# Changing a nanobody against a Taibaiella lutea sorting domain protein

The starting design is a nanobody that lies across the strands of a T9SS type A sorting domain-containing protein from Taibaiella lutea. Every structure and outcome here is a computed prediction, untested by experiment.

Target sequence: MPPNTEMFRYYSLVAEADVTCQVYDIAGRMVHNETFKASKGGNGMLMDFSSFKNDYYILKLTGKGIEDSYKFKKNNSTNNR

Starting nanobody: QVQLQESGGGLVQAGGSLRLSCAAAGRTSSVKNYGWFRQAPGKEREFVGTMVLGSGNTYYADSVKGRFIISRDNAKNTVYLQMNSLKPEDTAVYYCAANDSDFMYSRSYSYWGQGTQVTVSS

Computed backbone of the complex, before any changes:
């Protein structure tokens, strides 16, 4: 099976806004919390979880013009890199 | 610490193709992903696509999916953007960017090139 170690999201905003990205593990612990300035128009977001333990994660994006939640199952390659 | 230089821009007719190159120099071993961005006159710089070096995976803005392809030549430290089925709306200055952290947010790449102009005539 191919490894699943990263998450990518594309989103568009009608105006520049502060967007908060929060990531929770399966135990409900917040493992990432960052607020960043996102542009008017198309935005790409990439998160590389290769150093994180295998688990389910929930990623939340919140800001003016965006409120999205995504579930992500991280798994490593069986070959250990 | 990473220097990027785009090339390959130019004038092309709608429906045509063009390949951009981004030559990377310096401490490139720290780079985790390369991105392509573009900026049209009077607009903000927008995300085009990214390639994750560890996985080899590529991701694209919705407006270019199926038309643009990012590839890499490891031997030359060069990343490419193959642009097919070009439209006048693709007219912009295209920027290469490099990121050395696990998380990238839109325009938060650590290193940027100077840009190369692409003009698509109808």
């Amino acid at each position: 099976m191919p490894p699943n170690t990263e998450m990518f999201r594309y989103y568009s905003l009608v105006a520049e806004a502060d967007v908060t990205c929060q990531v929770y593990d399966i135990a409900g612990r917040m493992v990432h919390n960052e607020t960043f300035k996102a542009s008017k128009g198309g935005n790409g977001m990439l998160m590389d979880f290769s150093s994180f333990k295998n688990d389910y994660y929930i990623l939340k994006l919140t800001g003016k013009g965006i409120e999205d939640s995504y579930k992500f199952k991280k798994n490593n390659s069986t070959n250990n890199r | 610490q990473v220097q990027l230089q785009e090339s390959g821009g130019g004038l092309v007719q709608a429906g045509g193709s063009l390949r951009l190159s981004c030559a990377a120099a310096g401490r490139t071993s720290s780079v985790k992903n390369y991105g392509w961005f573009r900026q049209a006159p009077g607009k903000e710089r927008e995300f085009v696509g990214t390639m994750v070096l560890g996985s080899g995976n590529t991701y694209y803005a919705d407006s270019v999916k199926g038309r643009f392809i990012i590839s890499r030549d490891n031997a030359k430290n060069t990343v490419y953007l193959q642009m097919n089925s070009l439209k006048p709306e693709d007219t912009a200055v295209y920027y290469c960017a490099a990121n050395d952290s696990d998380f990238m947010y839109s325009r938060s790449y650590s290193y940027w090139g100077q840009g190369t102009q692409v003009t698509v005539s109808s």

Numbering is sequential along each chain, not by an antibody scheme. The binder's framework residue Phe47 rests on target Phe8, Tyr10, Asn43 and Gly44. In CDR2, Ser55, Asn57 and Tyr59 all hydrogen-bond to target Glu6. CDR3 pairs its backbone with target Gly44, Leu46 and Asp48. Each round modifies the template, meaning the best design so far.

## Round 1: Val52 to Tyr, Tyr59 to Val

Binder Val52 touches target Glu6 and Leu46, while Tyr59 bonds to Glu6 and covers Phe8 and Leu46. From what the model says, this exchange likely diminishes binding greatly. No reliable pose emerges, suggesting that the small and large side chains are not interchangeable.

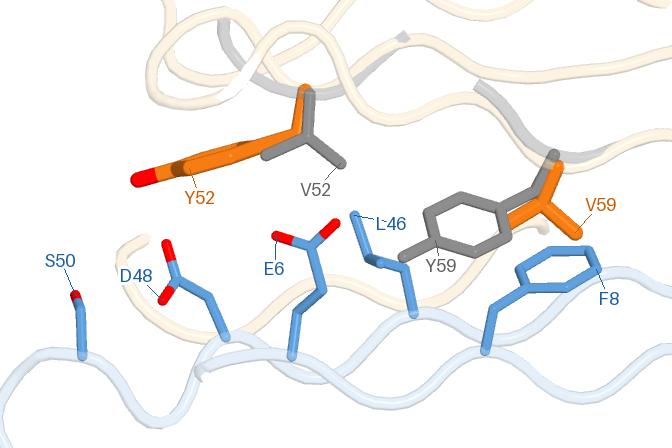
Val52 to Tyr and Tyr59 to Val on the earlier pose, with old side chains gray, new ones orange, and target residues including Glu6, Phe8 and Leu46 blue. In every panel, a dashed line is a polar contact in that particular model; some don't hold up in repeat predictions, and the text doesn't count them.

## Round 2: Lys32 to Tyr, Phe103 to Met

Binder Lys32 has no consistent contact, and Phe103 lies against target His32, Met47, Phe49 and Phe52. In a word, the prediction is better, and both changes enter the template.

Tyr32 now leans on target Leu46 and Asp48 and hydrogen-bonds to the latter, while Met103 finds no lasting partner. Binder Asp102 loses both its backbone bond and its close like-charge approach to Asp48, and binder Glu44 loses its bond to target Lys40. Added packing and reduced repulsion could each help, but neither change is isolated.

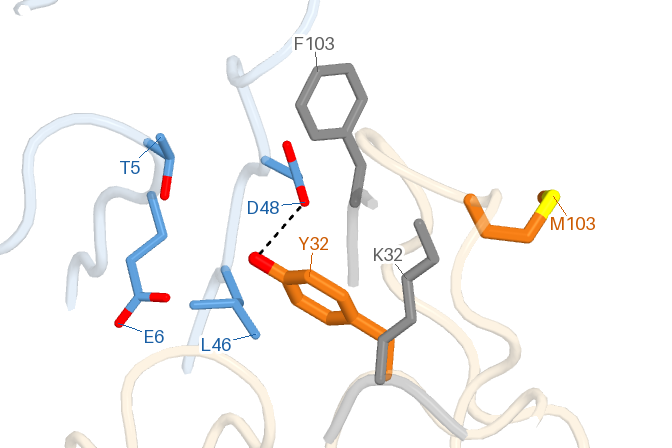
Lys32 to Tyr and Phe103 to Met near target Leu46 and Asp48, with the old binder superposed on the new pose.

## Round 3: Tyr59 to Ala, Ser106 to Pro

Binder Tyr59 spans target Glu6, Phe8 and Leu46, whereas Ser106 now only grazes Leu46. This form is predicted to perform far worse than the template. Its placement is uncertain. Alanine removes the ring and hydroxyl, and proline restricts the CDR3 backbone, so either could be responsible.

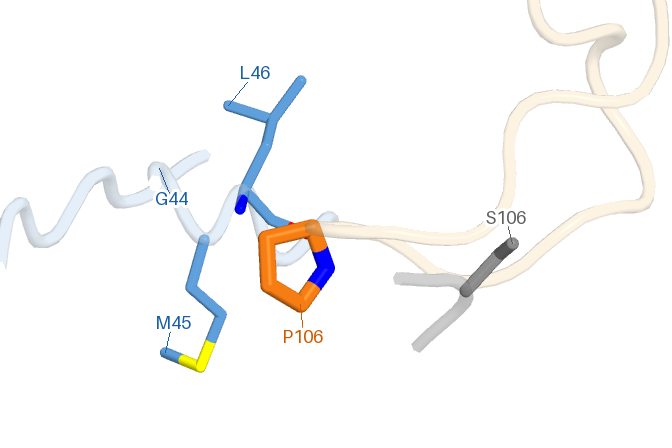
Ser106 to Pro, overlaid on the earlier pose beside target Gly44, Met45 and Leu46.

## Round 4: Ser55 to Glu, Tyr59 to His

Both original binder residues hydrogen-bond to target Glu6. The variant is predicted to lose much of its affinity. It has no dependable pose. A glutamate beside Glu6 would plausibly be repelled, and histidine may not match tyrosine's reach.

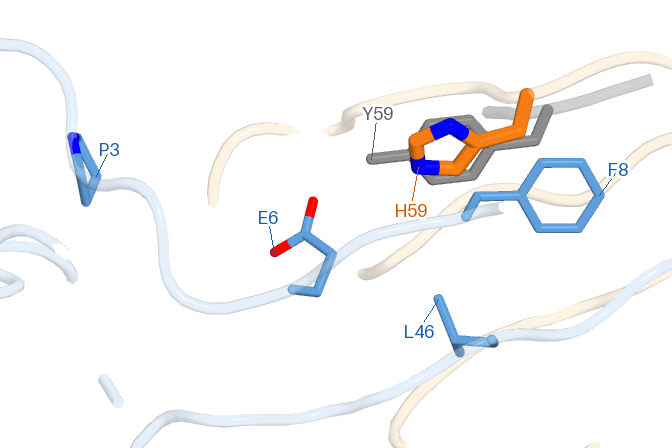
Tyr59 to His beside target Pro3, Glu6, Phe8 and Leu46.

## Round 5: Val52 to Leu, Arg107 to Lys

Binder Val52 meets target Glu6 and Leu46, and Arg107 lies on target Phe36 and Met45. One would expect this variant to bind far more weakly than the template. Both changes are chemically conservative, yet the model cannot place the binder with confidence, leaving no contacts to explain the loss.

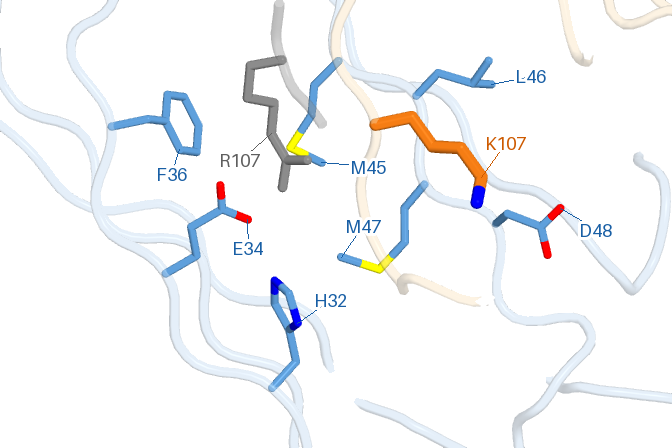
Arg107 to Lys, overlaid on the earlier pose near target Phe36 and Met45.

## Round 6: Tyr32 to Pro, Arg107 to Phe

Binder Tyr32 engages target Leu46 and Asp48, and Arg107 covers target Phe36 and Met45. As modelled, this variant may well bind much less tightly than the template.

Pro32 makes no stable contact, and Phe107 settles on target Phe8 and Gly44. The binder shifts, gaining CDR3 contacts but losing packing from its Asn33, Phe47 and Ala61. The new contacts apparently do not repay those losses.

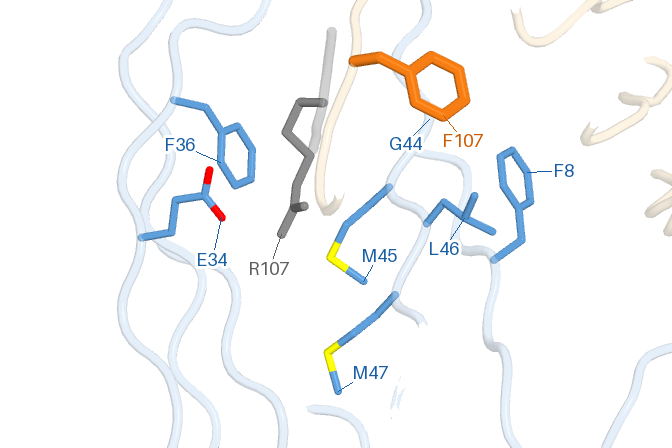
Arg107 to Phe among target Phe8, Phe36, Gly44 and Met45.

## Round 7: Tyr32 to Met, Asn57 to His

Binder Tyr32 hydrogen-bonds to target Asp48, and Asn57 to target Glu6. According to the model, the pair likely weakens binding sharply. His57 preserves the Glu6 bond, while Met32 retains only the packing on target Leu46. Losing Asp48 is a plausible cause, although histidine may contribute.

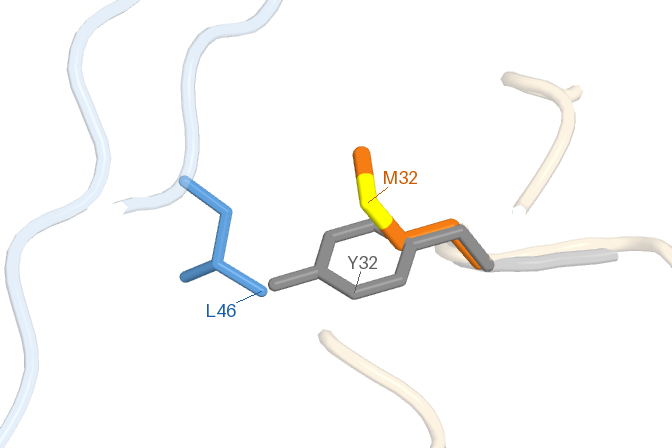
Tyr32 to Met beside target Leu46, with the old binder superposed on the new pose.

## Round 8: Tyr32 to Asn, Met104 to Tyr

Binder Tyr32 sits on target Leu46 and Asp48, and Met104 on target Asp48 and Phe52. The computed verdict, in brief, is much worse. No convincing pose results. Asparagine offers less packing surface, and a rigid ring may fit poorly where flexible methionine lies.

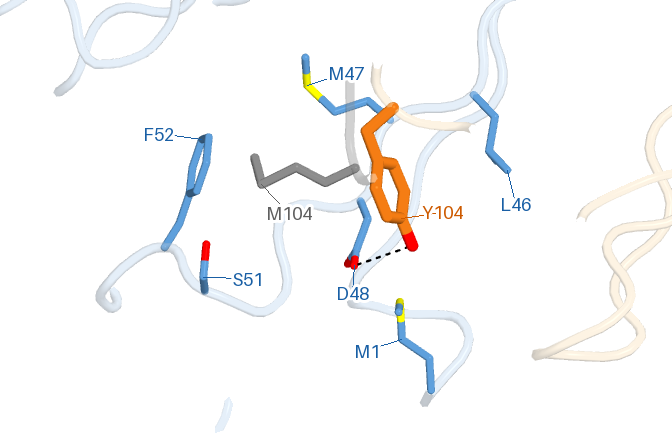
Met104 to Tyr near target Met47, Asp48 and Phe52.

## Round 9: Asn33 to Arg, Met104 to Ser

Binder Asn33 touches target Leu46, while Met104 reaches target Asp48 and Phe52. In the prediction, this form falls far below the template. Arg33 keeps Leu46, but Ser104 has no steady partner. Binder Tyr32 also stops packing against Leu46, and Tyr105 against target Glu34, suggesting a wider loosening.

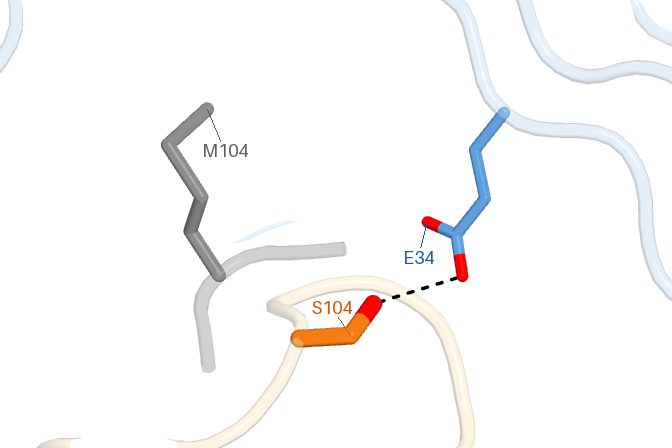
Met104 to Ser with target Glu34, the old binder superposed on the new pose.

## Round 10: Tyr32 to Val, Tyr59 to Glu

Both binder tyrosines touch target Leu46, with Tyr32 bonding to Asp48 and Tyr59 to Glu6. A large loss of affinity is predicted. The pose is unresolved. Removing two rings and placing an acid near Glu6 are both plausible costs.

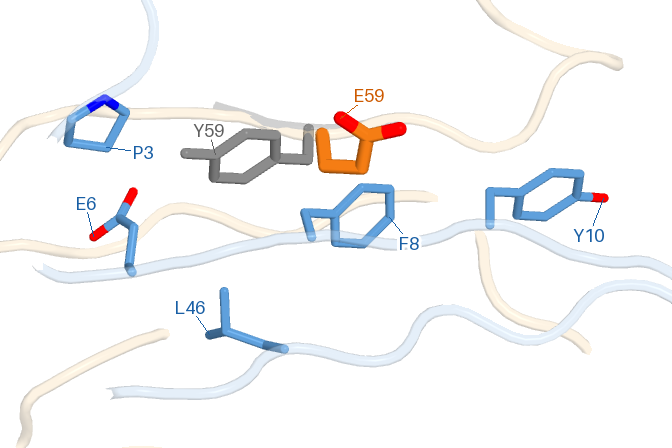
Tyr59 to Glu, overlaid on the earlier pose near target Glu6, Phe8 and Leu46.

## Round 11: Tyr59 to Phe

This change removes only the hydroxyl through which binder Tyr59 bonds to target Glu6. One would expect much weaker binding than with the template. Phe59 still packs against target Glu6, Phe8 and Leu46, but the hydrogen bond is gone. Because the ring contacts survive, the comparison points to that bond as an important anchor.

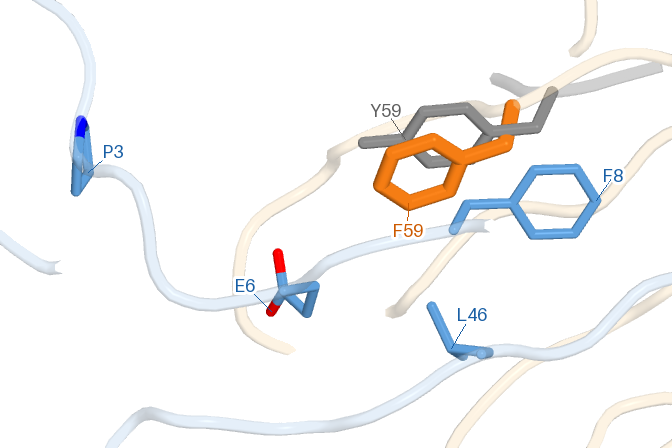
Tyr59 to Phe beside target Pro3, Glu6, Phe8 and Leu46.

## Round 12: Tyr32 to Arg, Tyr105 to Phe

Binder Tyr32 contacts target Leu46 and Asp48, and Tyr105 lies on target His32 and Glu34. The modelled variant may well bind less tightly than the template.

Arg32 forms a salt bridge with Asp48, and Phe105 nestles among target Cys21, His32, Met45 and Met47. These look attractive, but an exposed salt bridge competes with water and may not replace tyrosine's packing. The two effects cannot be separated.

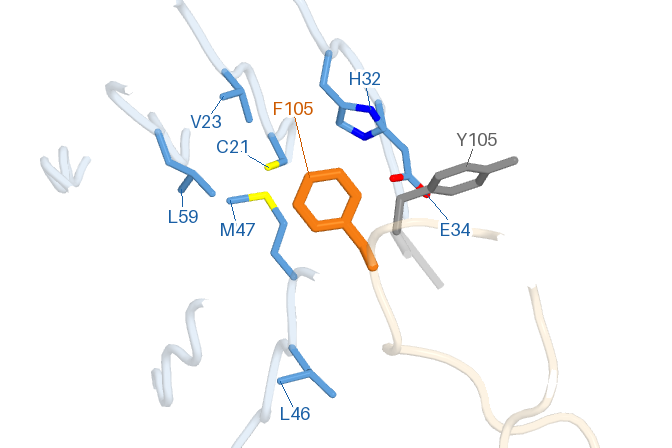
Tyr105 to Phe among target Cys21, His32, Glu34 and Met47.

## Round 13: Val52 to His

Binder Val52 fits against target Glu6 and Leu46. The model says histidine likely diminishes binding. His52 keeps both contacts and adds a bond to Glu6, but binder Tyr32 loses its packing on target Leu46 and Asp48. The larger side chain may gain its bond at that tyrosine's expense.

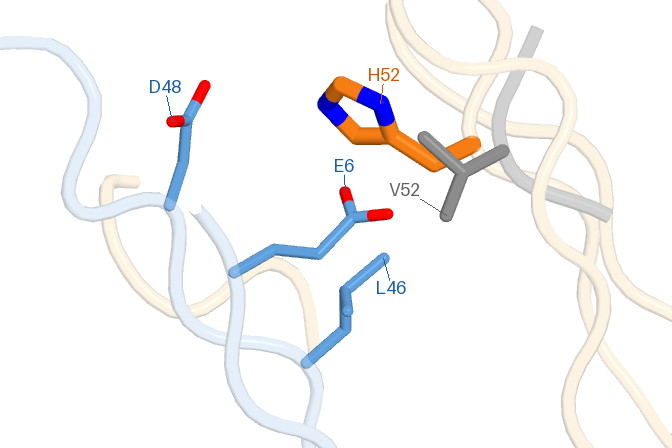
Val52 to His beside target Glu6, Leu46 and Asp48.

## Round 14: Asn57 to Lys

Binder Asn57 shares target Glu6 with Ser55 and Tyr59. Summed up in a word, the predicted result is better, and Lys57 joins the template. It hydrogen-bonds to target Asn4 and the backbone of Pro3. No salt bridge to Glu6 appears, so the benefit may come from reaching the target's N-terminal loop.

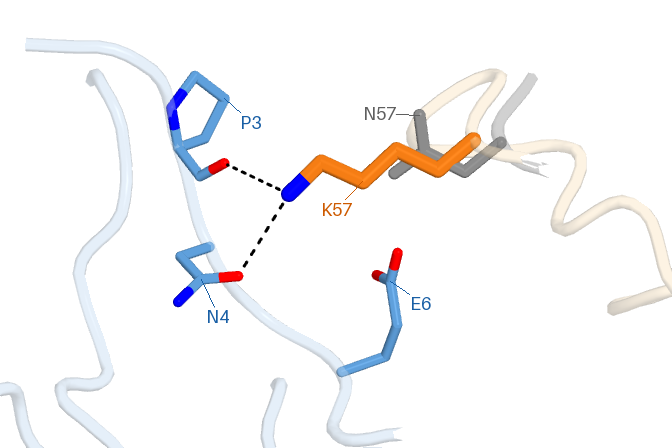
Asn57 to Lys beside target Pro3, Asn4 and Glu6.

## Round 15: Asp102 to Gly, Met103 to Leu

Binder Asp102 has no regular partner, and Met103 only brushes target Asp48. This form is predicted to outperform the template, and both changes carry forward.

Gly102 restores the backbone bond with Asp48, and Leu103 fills a largely hydrophobic patch of target Cys21, Glu34, Phe36, Met45 and Met47. Removing the acid may let the backbones pair without repulsion while leucine buries nonpolar surface, but the credit belongs to the pair.

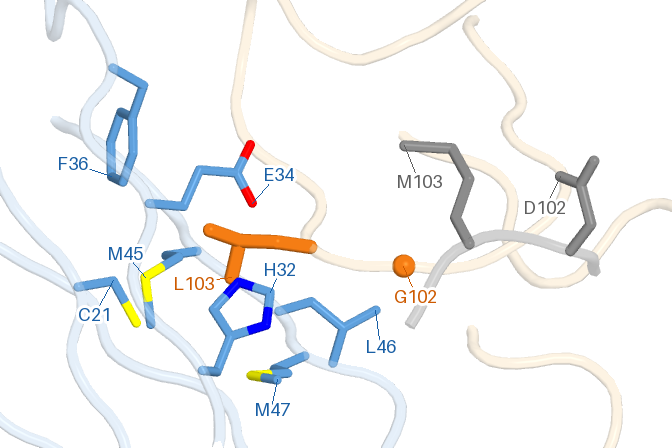
Asp102 to Gly and Met103 to Leu near target Cys21, Phe36, Met45 and Met47, with the old binder superposed on the new pose.

## Round 16: Gly102 to Glu, Tyr105 to Lys

Binder Gly102 pairs with target Asp48, while Tyr105 now bonds to target Glu34 and rests on Phe36. The variant is computed to lose affinity. Neither new residue holds a contact. Glutamate may be repelled by Asp48, and lysine fails to engage Glu34 despite its opposite charge.

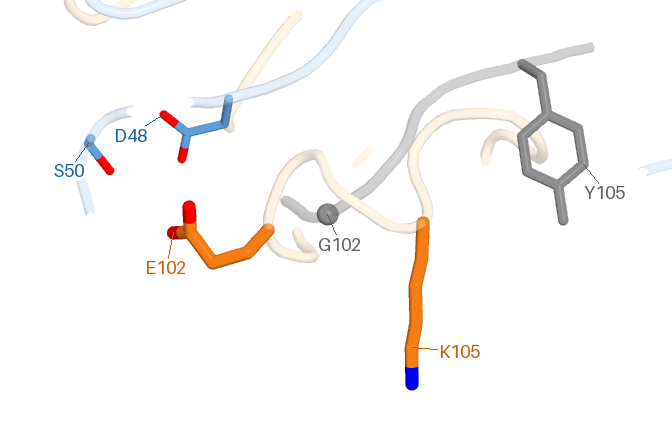
Gly102 to Glu and Tyr105 to Lys with target Asp48 and Ser50, the old binder superposed on the new pose.

## Round 17: Asn33 to Tyr, Lys57 to Arg

Binder Asn33 touches target Leu46, and Lys57 bonds to the backbone of target Pro3. Binding is expected to be far weaker than the template's.

Arg57 keeps that bond, and Tyr33 adds contacts with target Phe8 and Gly44. However, the binder moves, separating its Phe47 from target Gly42 and Asn43 and removing Tyr32's packing on Asp48. The bulky new ring may force this move.

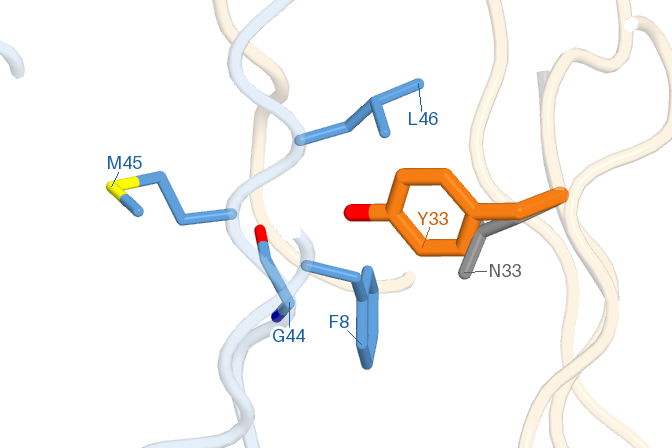
Asn33 to Tyr near target Phe8, Gly44 and Leu46, with the old binder superposed on the new pose.

## Round 18: Tyr32 to Ile, Asn33 to Arg

Both original binder residues lie against target Leu46, and Tyr32 also meets target Asp48. By prediction, this variant may well bind far less tightly than the template. It yields no trustworthy pose, so disrupted packing around Leu46 remains only a possible explanation.

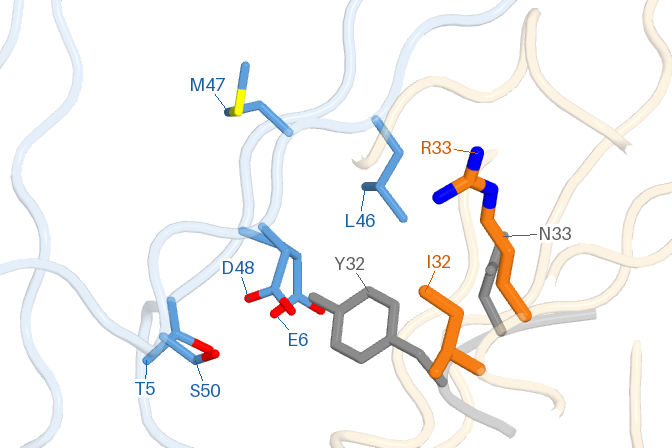
Tyr32 to Ile and Asn33 to Arg near target Glu6, Leu46 and Asp48.

## What this target wants from a binder

The best design is the round 15 template, predicted to be far better than the start, with a confidently modelled interface. It carries Lys32 to Tyr, Asn57 to Lys, Asp102 to Gly and Phe103 to Leu.

Final nanobody: QVQLQESGGGLVQAGGSLRLSCAAAGRTSSVYNYGWFRQAPGKEREFVGTMVLGSGKTYYADSVKGRFIISRDNAKNTVYLQMNSLKPEDTAVYYCAANDSGLMYSRSYSYWGQGTQVTVSS

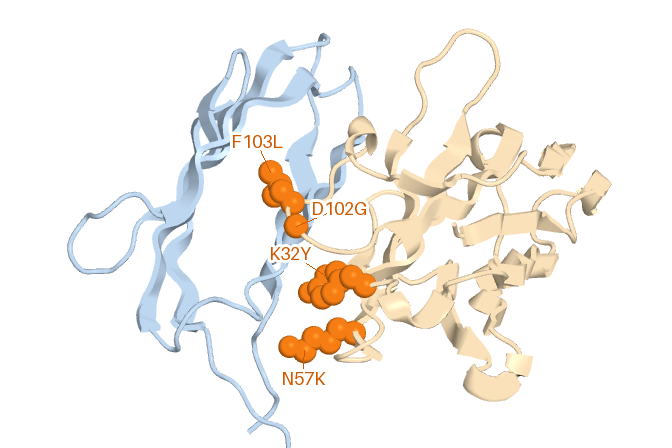
The final complex, with the target pale blue, the binder pale orange and side chains that differ from the start as orange spheres.

The predictions favor tyrosine at binder position 59, with its hydroxyl on target Glu6, compact valine at 52, and lysine at 57 reaching the backbone of target Pro3. Single changes support each of these. Paired changes favor tyrosine at 32 over target Leu46 and Asp48, glycine at 102 for backbone pairing, and leucine at 103 in the hydrophobic patch. Binder Asn33, Met104 and Tyr105 are retained, and Phe47 provides broad aromatic packing, though it is never varied.

The predictions argue against losing either Tyr32 or Tyr59 and, less directly, against bulk at binder positions 33 and 52 or acids near target Glu6 and Asp48. They also disfavor new contacts gained at the cost of the existing packing around target Leu46.